User: The target is Cmr5, a CRISPR type III-B/RAMP module-associated protein from Meiothermus taiwanensis, and my binder is a nanobody.

Target sequence: MPQTRSQKDMKRALELVSSLEQADPELRRIYGGLCHSFPVMVLQSGLCQAVAFSADKASGEGPRARAHQKLLEHLGAILEVEGDLLAYLHEAPTTAYMHHTRRVLGAWVYFKRFARSVLKVEAGGDDEGR

Starting nanobody: QVQLVESGGGLVQAGGSLRLSCAASGSTSSINIIGWYRQAPGKQRELVAVILPSGFREYADSVEGRSTISSDNAKNTVYLQLSSLKPEDTAVYYCNARRQNPRFPTRFDEYWGQGTQVTVSS

A model of the two together, with the target as the first chain:
Amino acid sequence: MPQTRSQKDMKRALELVSSLEQADPELRRIYGGLCHSFPVMVLQSGLCQAVAFSADKASGEGPRARAHQKLLEHLGAILEVEGDLLAYLHEAPTTAYMHHTRRVLGAWVYFKRFARSVLKVEAGGDDEGR
Amino acid sequence: QVQLVESGGGLVQAGGSLRLSCAASGSTSSINIIGWYRQAPGKQRELVAVILPSGFREYADSVEGRSTISSDNAKNTVYLQLSSLKPEDTAVYYCNARRQNPRFPTRFDEYWGQGTQVTVSS
Repeated sequence: MPQTRSQKDMKRALELVSSLEQADPELRRIYGGLCHSFPVMVLQSGLCQAVAFSADKASGEGPRARAHQKLLEHLGAILEVEGDLLAYLHEAPTTAYMHHTRRVLGAWVYFKRFARSVLKVEAGGDDEGR
Repeated sequence: QVQLVESGGGLVQAGGSLRLSCAASGSTSSINIIGWYRQAPGKQRELVAVILPSGFREYADSVEGRSTISSDNAKNTVYLQLSSLKPEDTAVYYCNARRQNPRFPTRFDEYWGQGTQVTVSS
């Protein structure tokens, strides 16, 4: 019998967050911070702008760019989008876009929980300041 | 190439306790998540508990406060201690392991044991 949507989202979030448990400490810290801040950015600026911000950061170098790359990979996994997520969202019809936004906000409740419990990264204090 | 073998099931009276064991073999050093699921007749398979190598644990609401998941890394074995058992805990209990796919890092390979029956009589 199939699992509920919430059970599936929690299962996927645990899989994806736990994949960073053995990553470089700096990558874990930055990614965990993004798990806390990303849904706030979605609520304030919309999904497309939040993804665009991360895509811009991901094009740089260093551990912050790698953390944004992982965030984008995990967003793609949750939304079941292969390839360029920003391009996909730019072309999405309004109803699909609204659905994706609700899906991300719901799933990221679990990412925030596991960032704290699995990666040991608390809200509000894990940005490098650079 | 992970094999999981459950044991410790059986018939127990309501209010009793059981300890289930899940012995893992094969490529066990690469396992990211081990968990216990259960399936009663006519119901969907549901999560009971999970444990990560770091010691992180999480429990389903239905068994919280009545179950403890633990691991013995030297024996490659994960345990589920069930207490205060109720007739509604009657189910086949399955061990589950998930391993990150090395080629596609957002995909996980999933392995199941054959299950062990737990029957709680009133």

Where is the site?

Advisor: It is a mostly helical surface, taking in the target's stretch from Lys11 to Glu21, its Glu73 and Ala77, and its Phe114, Ser117 and Val118. Numbering is sequential along each chain, not an antibody scheme. All structures and outcomes here come from computational prediction, not from an assay.

User: Would S54P make the binder better?

Advisor: Probably not; it looks far worse. In the starting design, our incumbent, Ser54 of CDR2 rests against the target's Glu21 and hydrogen-bonds to it. The mutant cannot be placed reliably on the target. Proline has neither a hydroxyl nor a backbone NH, and it restricts the backbone, so a lost hydrogen bond or a distorted loop could be responsible.

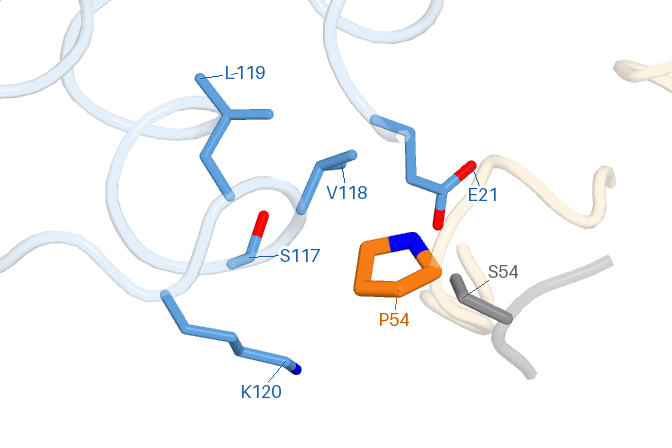
S54P laid onto the incumbent's pose near target Glu21 and Val118, with the old side chain gray, the new one orange and target residues blue. The close-ups each come from a single predicted structure, whose polar contacts are dashed; the text counts only contacts that most of the models share.

User: Would R98Q be a gain or a loss for binding to the target?

Advisor: A predicted loss. Arg98 in CDR3 forms a salt bridge with target Glu15 and lies against target Lys11, despite their like charges. Glutamine still touches Glu15 but gives up the bridge and the Lys11 contact. Those apparently matter more than relief from the repulsion.

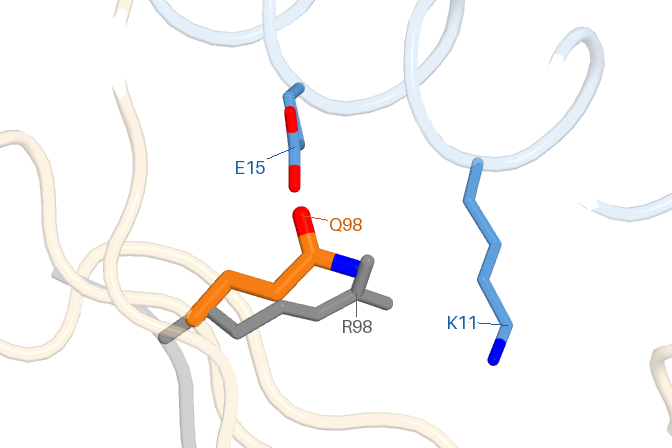
R98Q beside target Lys11 and Glu15.

User: I'm thinking about I33Y with F108R. Worth it?

Advisor: Probably not; binding is predicted to fall sharply. Ile33 in CDR1 sits against target Leu14 and Glu15, and Phe108 in CDR3 also meets Glu15. With both replaced, no dependable complex emerges. Tyrosine may crowd the helix, or arginine may be a poor substitute for a nonpolar ring, but the effects cannot be separated.

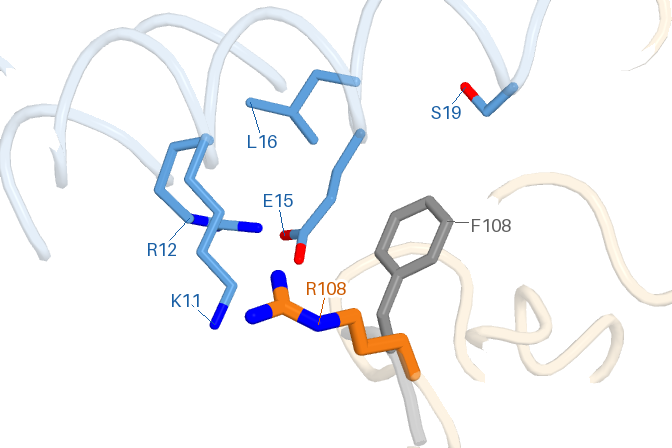
F108R overlaid on the incumbent's pose, with target Arg12, Glu15 and Leu16.

User: Does the mutant with F56L and Q100S represent an improvement in binding?

Advisor: No, a large predicted regression. Phe56 in CDR2 covers a mostly hydrophobic patch made of the target's Leu14, Phe114, Ser117 and Val118, while Gln100 in CDR3 only grazes target Ser19. The mutant's placement is uncertain. Leucine may underfill the patch, though a contribution from Q100S cannot be excluded.

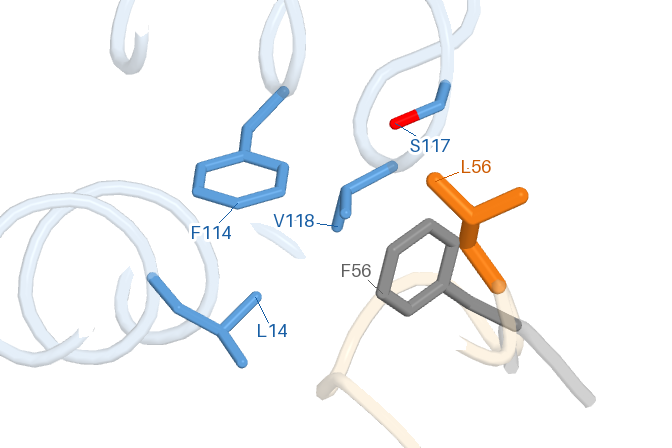
F56L superimposed on the incumbent's pose, among target Leu14, Phe114, Ser117 and Val118.

User: Tell me if F56Q with F108Y compromises binding.

Advisor: Yes, predicted binding is severely compromised. The original rings lie on the target's hydrophobic patch and its Glu15, respectively, and the mutant finds no convincing position. Both substitutions add polar groups, which are costly to bury without partners, so either could be at fault.

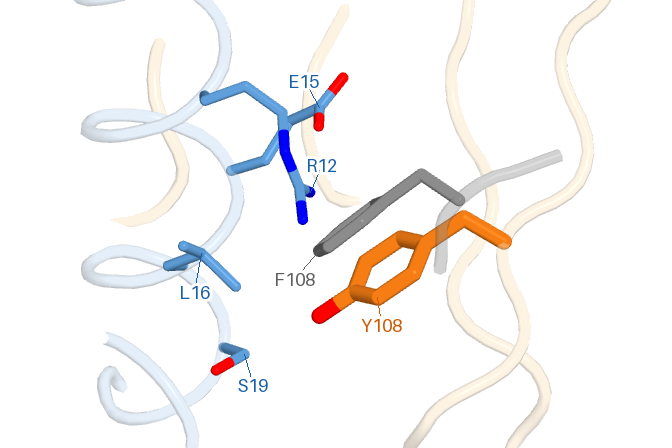
F108Y laid onto the incumbent's pose, near target Arg12, Glu15, Leu16 and Ser19.

User: Tell me whether F56N with R98Y leaves binding better or worse than the incumbent's.

Advisor: Much worse, by prediction. Asparagine puts a small polar group where the binder's Phe56 covers the patch, and tyrosine lacks the charge that pairs Arg98 with target Glu15. Both losses plausibly matter, but the modelled complex is too uncertain to show new contacts.

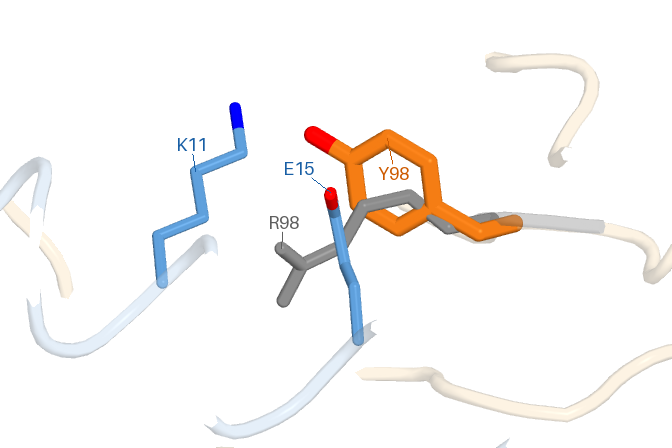
R98Y overlaid on the incumbent's pose, beside target Lys11 and Glu15.

User: Would F56Y make the binder better?

Advisor: Probably not; it looks worse. Tyrosine keeps the contacts with target Ser117 and Val118 but loses those with Leu14 and Phe114. The only addition is a hydroxyl, which suggests that the nonpolar part of this patch accommodates extra polarity or length poorly.

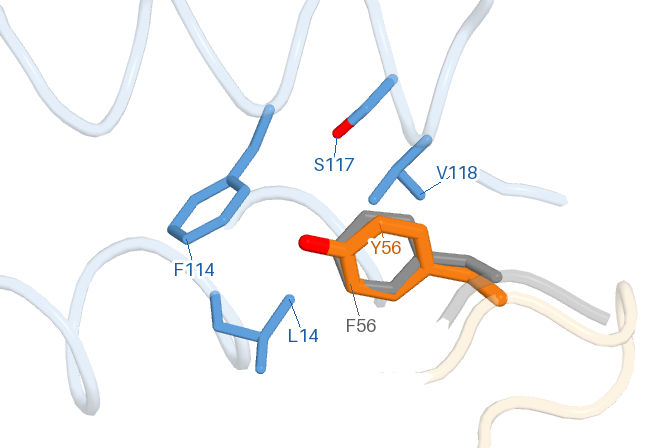
F56Y with target Leu14, Phe114, Ser117 and Val118.

User: Would I33V with E110Q be a gain or a loss for binding?

Advisor: A large loss is expected. Valine shortens the side chain resting on target Leu14 and Glu15, while glutamine removes the charge behind the salt bridge from CDR3's Glu110 to target Lys11. Each looks conservative, yet together they leave no trustworthy arrangement of the complex. Their separate shares are unknown.

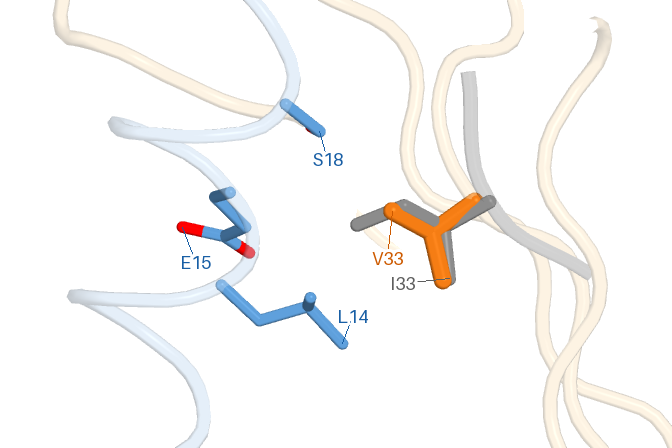
I33V near target Leu14, Glu15 and Ser18.

User: I'm thinking about P102E. Worth it?

Advisor: Probably, yes. A gain in binding is predicted, and this mutant becomes the incumbent. Neither proline nor glutamate at this CDR3 position keeps in contact with the target, and elsewhere the binder's Leu52 loses touch with target Leu14. The contacts don't explain the gain; replacing proline might let the loop settle differently.

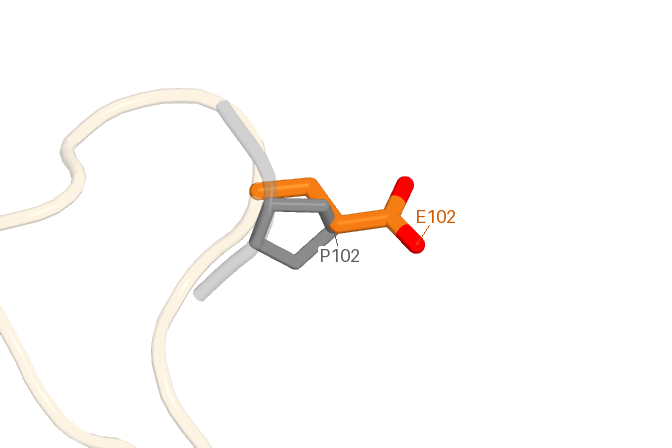
P102E, with no target residue close enough to be drawn.

User: Does the R107N mutant represent an improvement in binding?

Advisor: No; computed binding is about the same. Arg107 in CDR3 forms a salt bridge with Glu82 in a target loop, whereas asparagine has no lasting contact. That bridge seems to contribute little overall. The incumbent keeps its arginine.

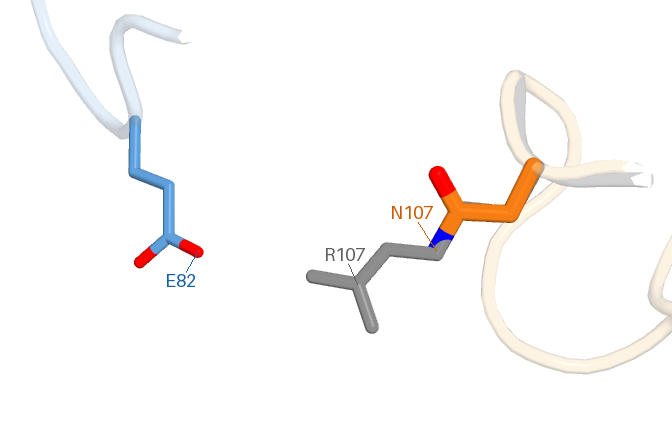
R107N with target Glu82.

User: Tell me if F108Y on its own compromises binding.

Advisor: Yes, modelled binding is badly compromised. The binder's Phe108 lies against target Glu15, and with tyrosine the nanobody has no well-defined placement. The hydroxyl may lack room or a hydrogen-bond partner. This substitution could thus account for the earlier result with F56Q, although that doesn't show F56Q to be harmless.

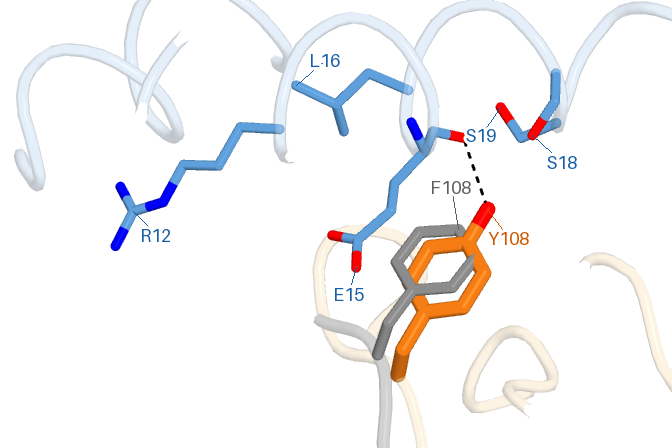
F108Y among target Arg12, Glu15, Leu16 and Ser19.

User: Tell me whether N32K leaves binding better or worse than the incumbent's.

Advisor: Better, by prediction, so N32K joins P102E in the incumbent. Asn32 in CDR1 has no consistent target contact, while the longer lysine just brushes target Ser18. The binder's Leu52 also comes to rest against target Glu21. With so light a touch from lysine, the benefit may be indirect.

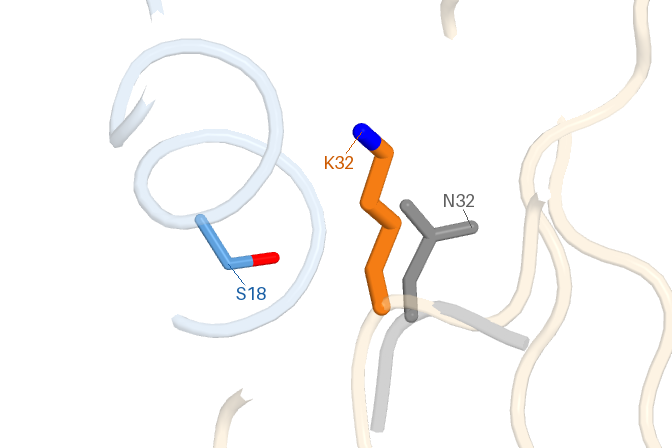
N32K near target Ser18.

User: Would R98E make the binder better?

Advisor: Probably not; it looks far worse. The salt bridge from Arg98 to target Glu15 becomes impossible, and no reliable complex is predicted. Glutamate could attract target Lys11, but it would repel Glu15. Together with the milder loss from neutral glutamine, this suggests that the position favors a positive charge.

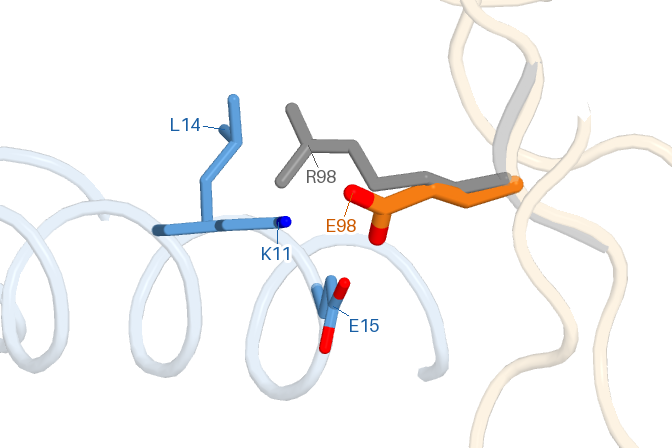
R98E superimposed on the incumbent's pose, with target Lys11, Leu14 and Glu15.

User: Would E110D be a gain or a loss for binding?

Advisor: A computed loss. Glutamate and aspartate both form the salt bridge with target Lys11, so the contacts alone offer no explanation. Aspartate is one methylene shorter and may reach its partner with poorer geometry.

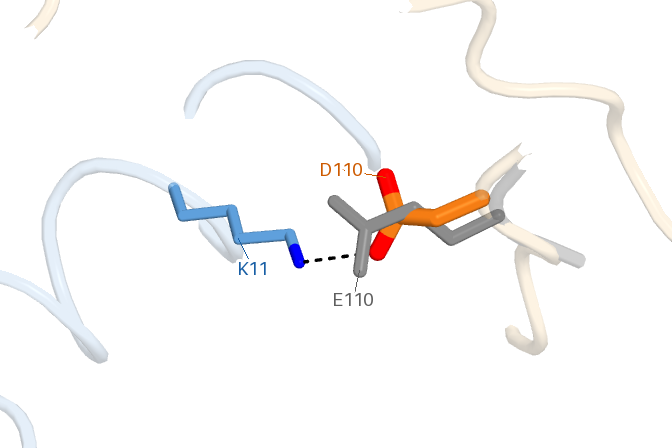
E110D beside target Lys11.

User: I'm thinking about I34M with E58L. Worth it?

Advisor: Probably, yes. A gain in binding is predicted, and both substitutions enter the incumbent. Position 34 in CDR1 has no persistent target contact before or after. In CDR2, leucine gives up Glu58's salt bridge with target Arg113 and forms no stable contact of its own, but the nearby Phe56 regains contact with target Phe114. Better seating of that ring may outweigh the lost bridge, though neither substitution can be credited alone.

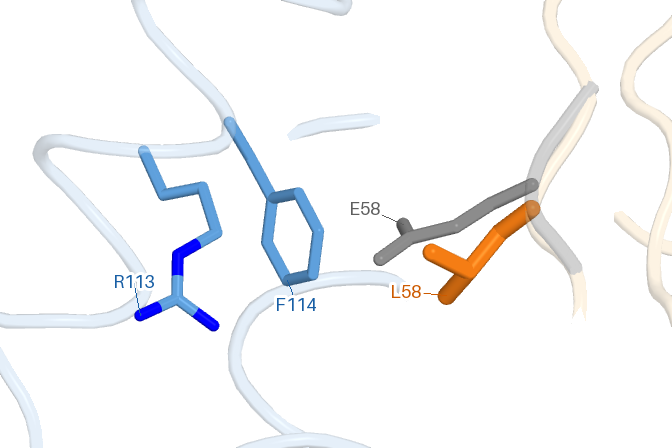
E58L with target Arg113 and Phe114.

User: Does the T106V mutant represent an improvement in binding?

Advisor: No; predicted binding is neither better nor worse. In CDR3, threonine and valine both make a backbone hydrogen bond to target Arg12 and nestle against target Leu16 and Glu73. Their shapes are similar, so the hydroxyl appears dispensable. Thr106 stays.

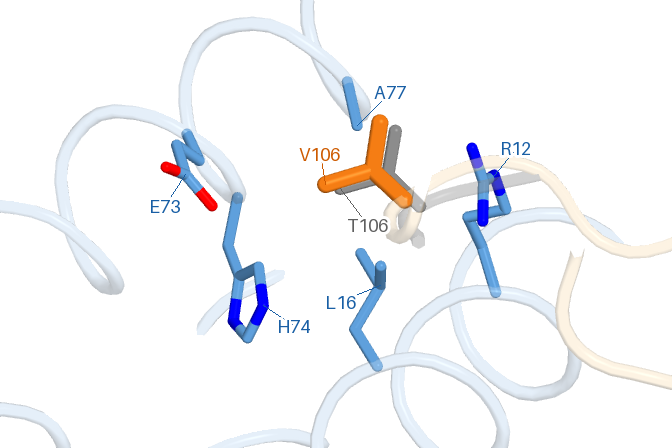
T106V among target Arg12, Leu16 and Glu73.

User: Tell me if F56H compromises binding.

Advisor: Yes, binding is expected to suffer greatly. In the incumbent, Phe56 lies against target Phe114, Ser117 and Val118. Histidine keeps Val118 and hydrogen-bonds to the backbone of Ser117, but loses Phe114. The binder's Tyr37, Arg45 and Val50 gain contacts with target Lys11, Gln7 and Leu14, respectively, while its Gln44 and Ser54 stop resting on target Met1 and Glu21. The smaller, more polar ring seems to shift the interface, and the new contacts do not compensate.

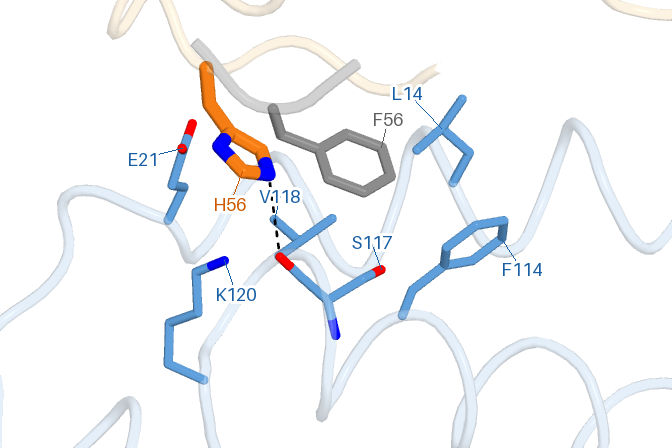
F56H with target Phe114, Ser117 and Val118.

User: Which design is best overall?

Advisor: The incumbent carrying N32K, I34M, E58L and P102E. It is predicted to bind far better than the start, and its interface is modelled with confidence.

Final sequence: QVQLVESGGGLVQAGGSLRLSCAASGSTSSIKIMGWYRQAPGKQRELVAVILPSGFRLYADSVEGRSTISSDNAKNTVYLQLSSLKPEDTAVYYCNARRQNERFPTRFDEYWGQGTQVTVSS

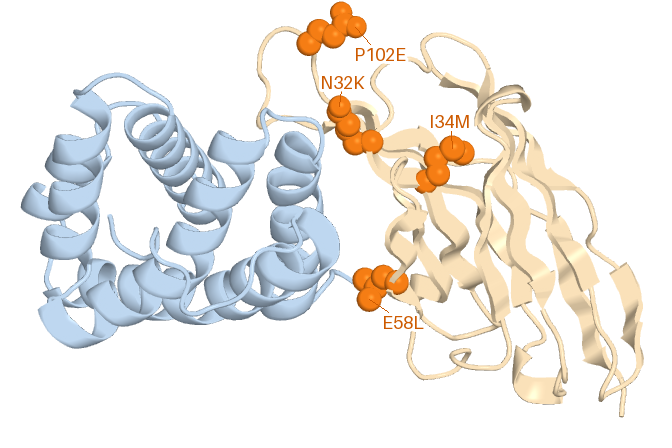
The whole final complex, with the target pale blue, the binder pale orange and side chains that differ from the start as orange spheres.

User: What does this target want from a binder?

Advisor: The predictions favor phenylalanine at binder position 56, over the target's Phe114, Ser117 and Val118, and at 108, against its Glu15. They favor Arg98 and Glu110 as charged partners for target Glu15 and Lys11, and Ser54 as a hydrogen-bond partner for target Glu21. The binder's Ile33 and Leu52 add nonpolar contact along that helix, although neither is tested alone. Position 106 accepts threonine or valine.

They disfavor more polar rings at 56 and 108, proline at 54, a neutralized or reversed charge at 98, and a shorter acid at 110. Salt bridges to target Glu82 and Arg113 look expendable. The predicted gains come from Lys32, Glu102 and the Met34 and Leu58 pair, which touch the target little if at all, so the favored approach is to preserve the central contacts and vary the loop residues around them.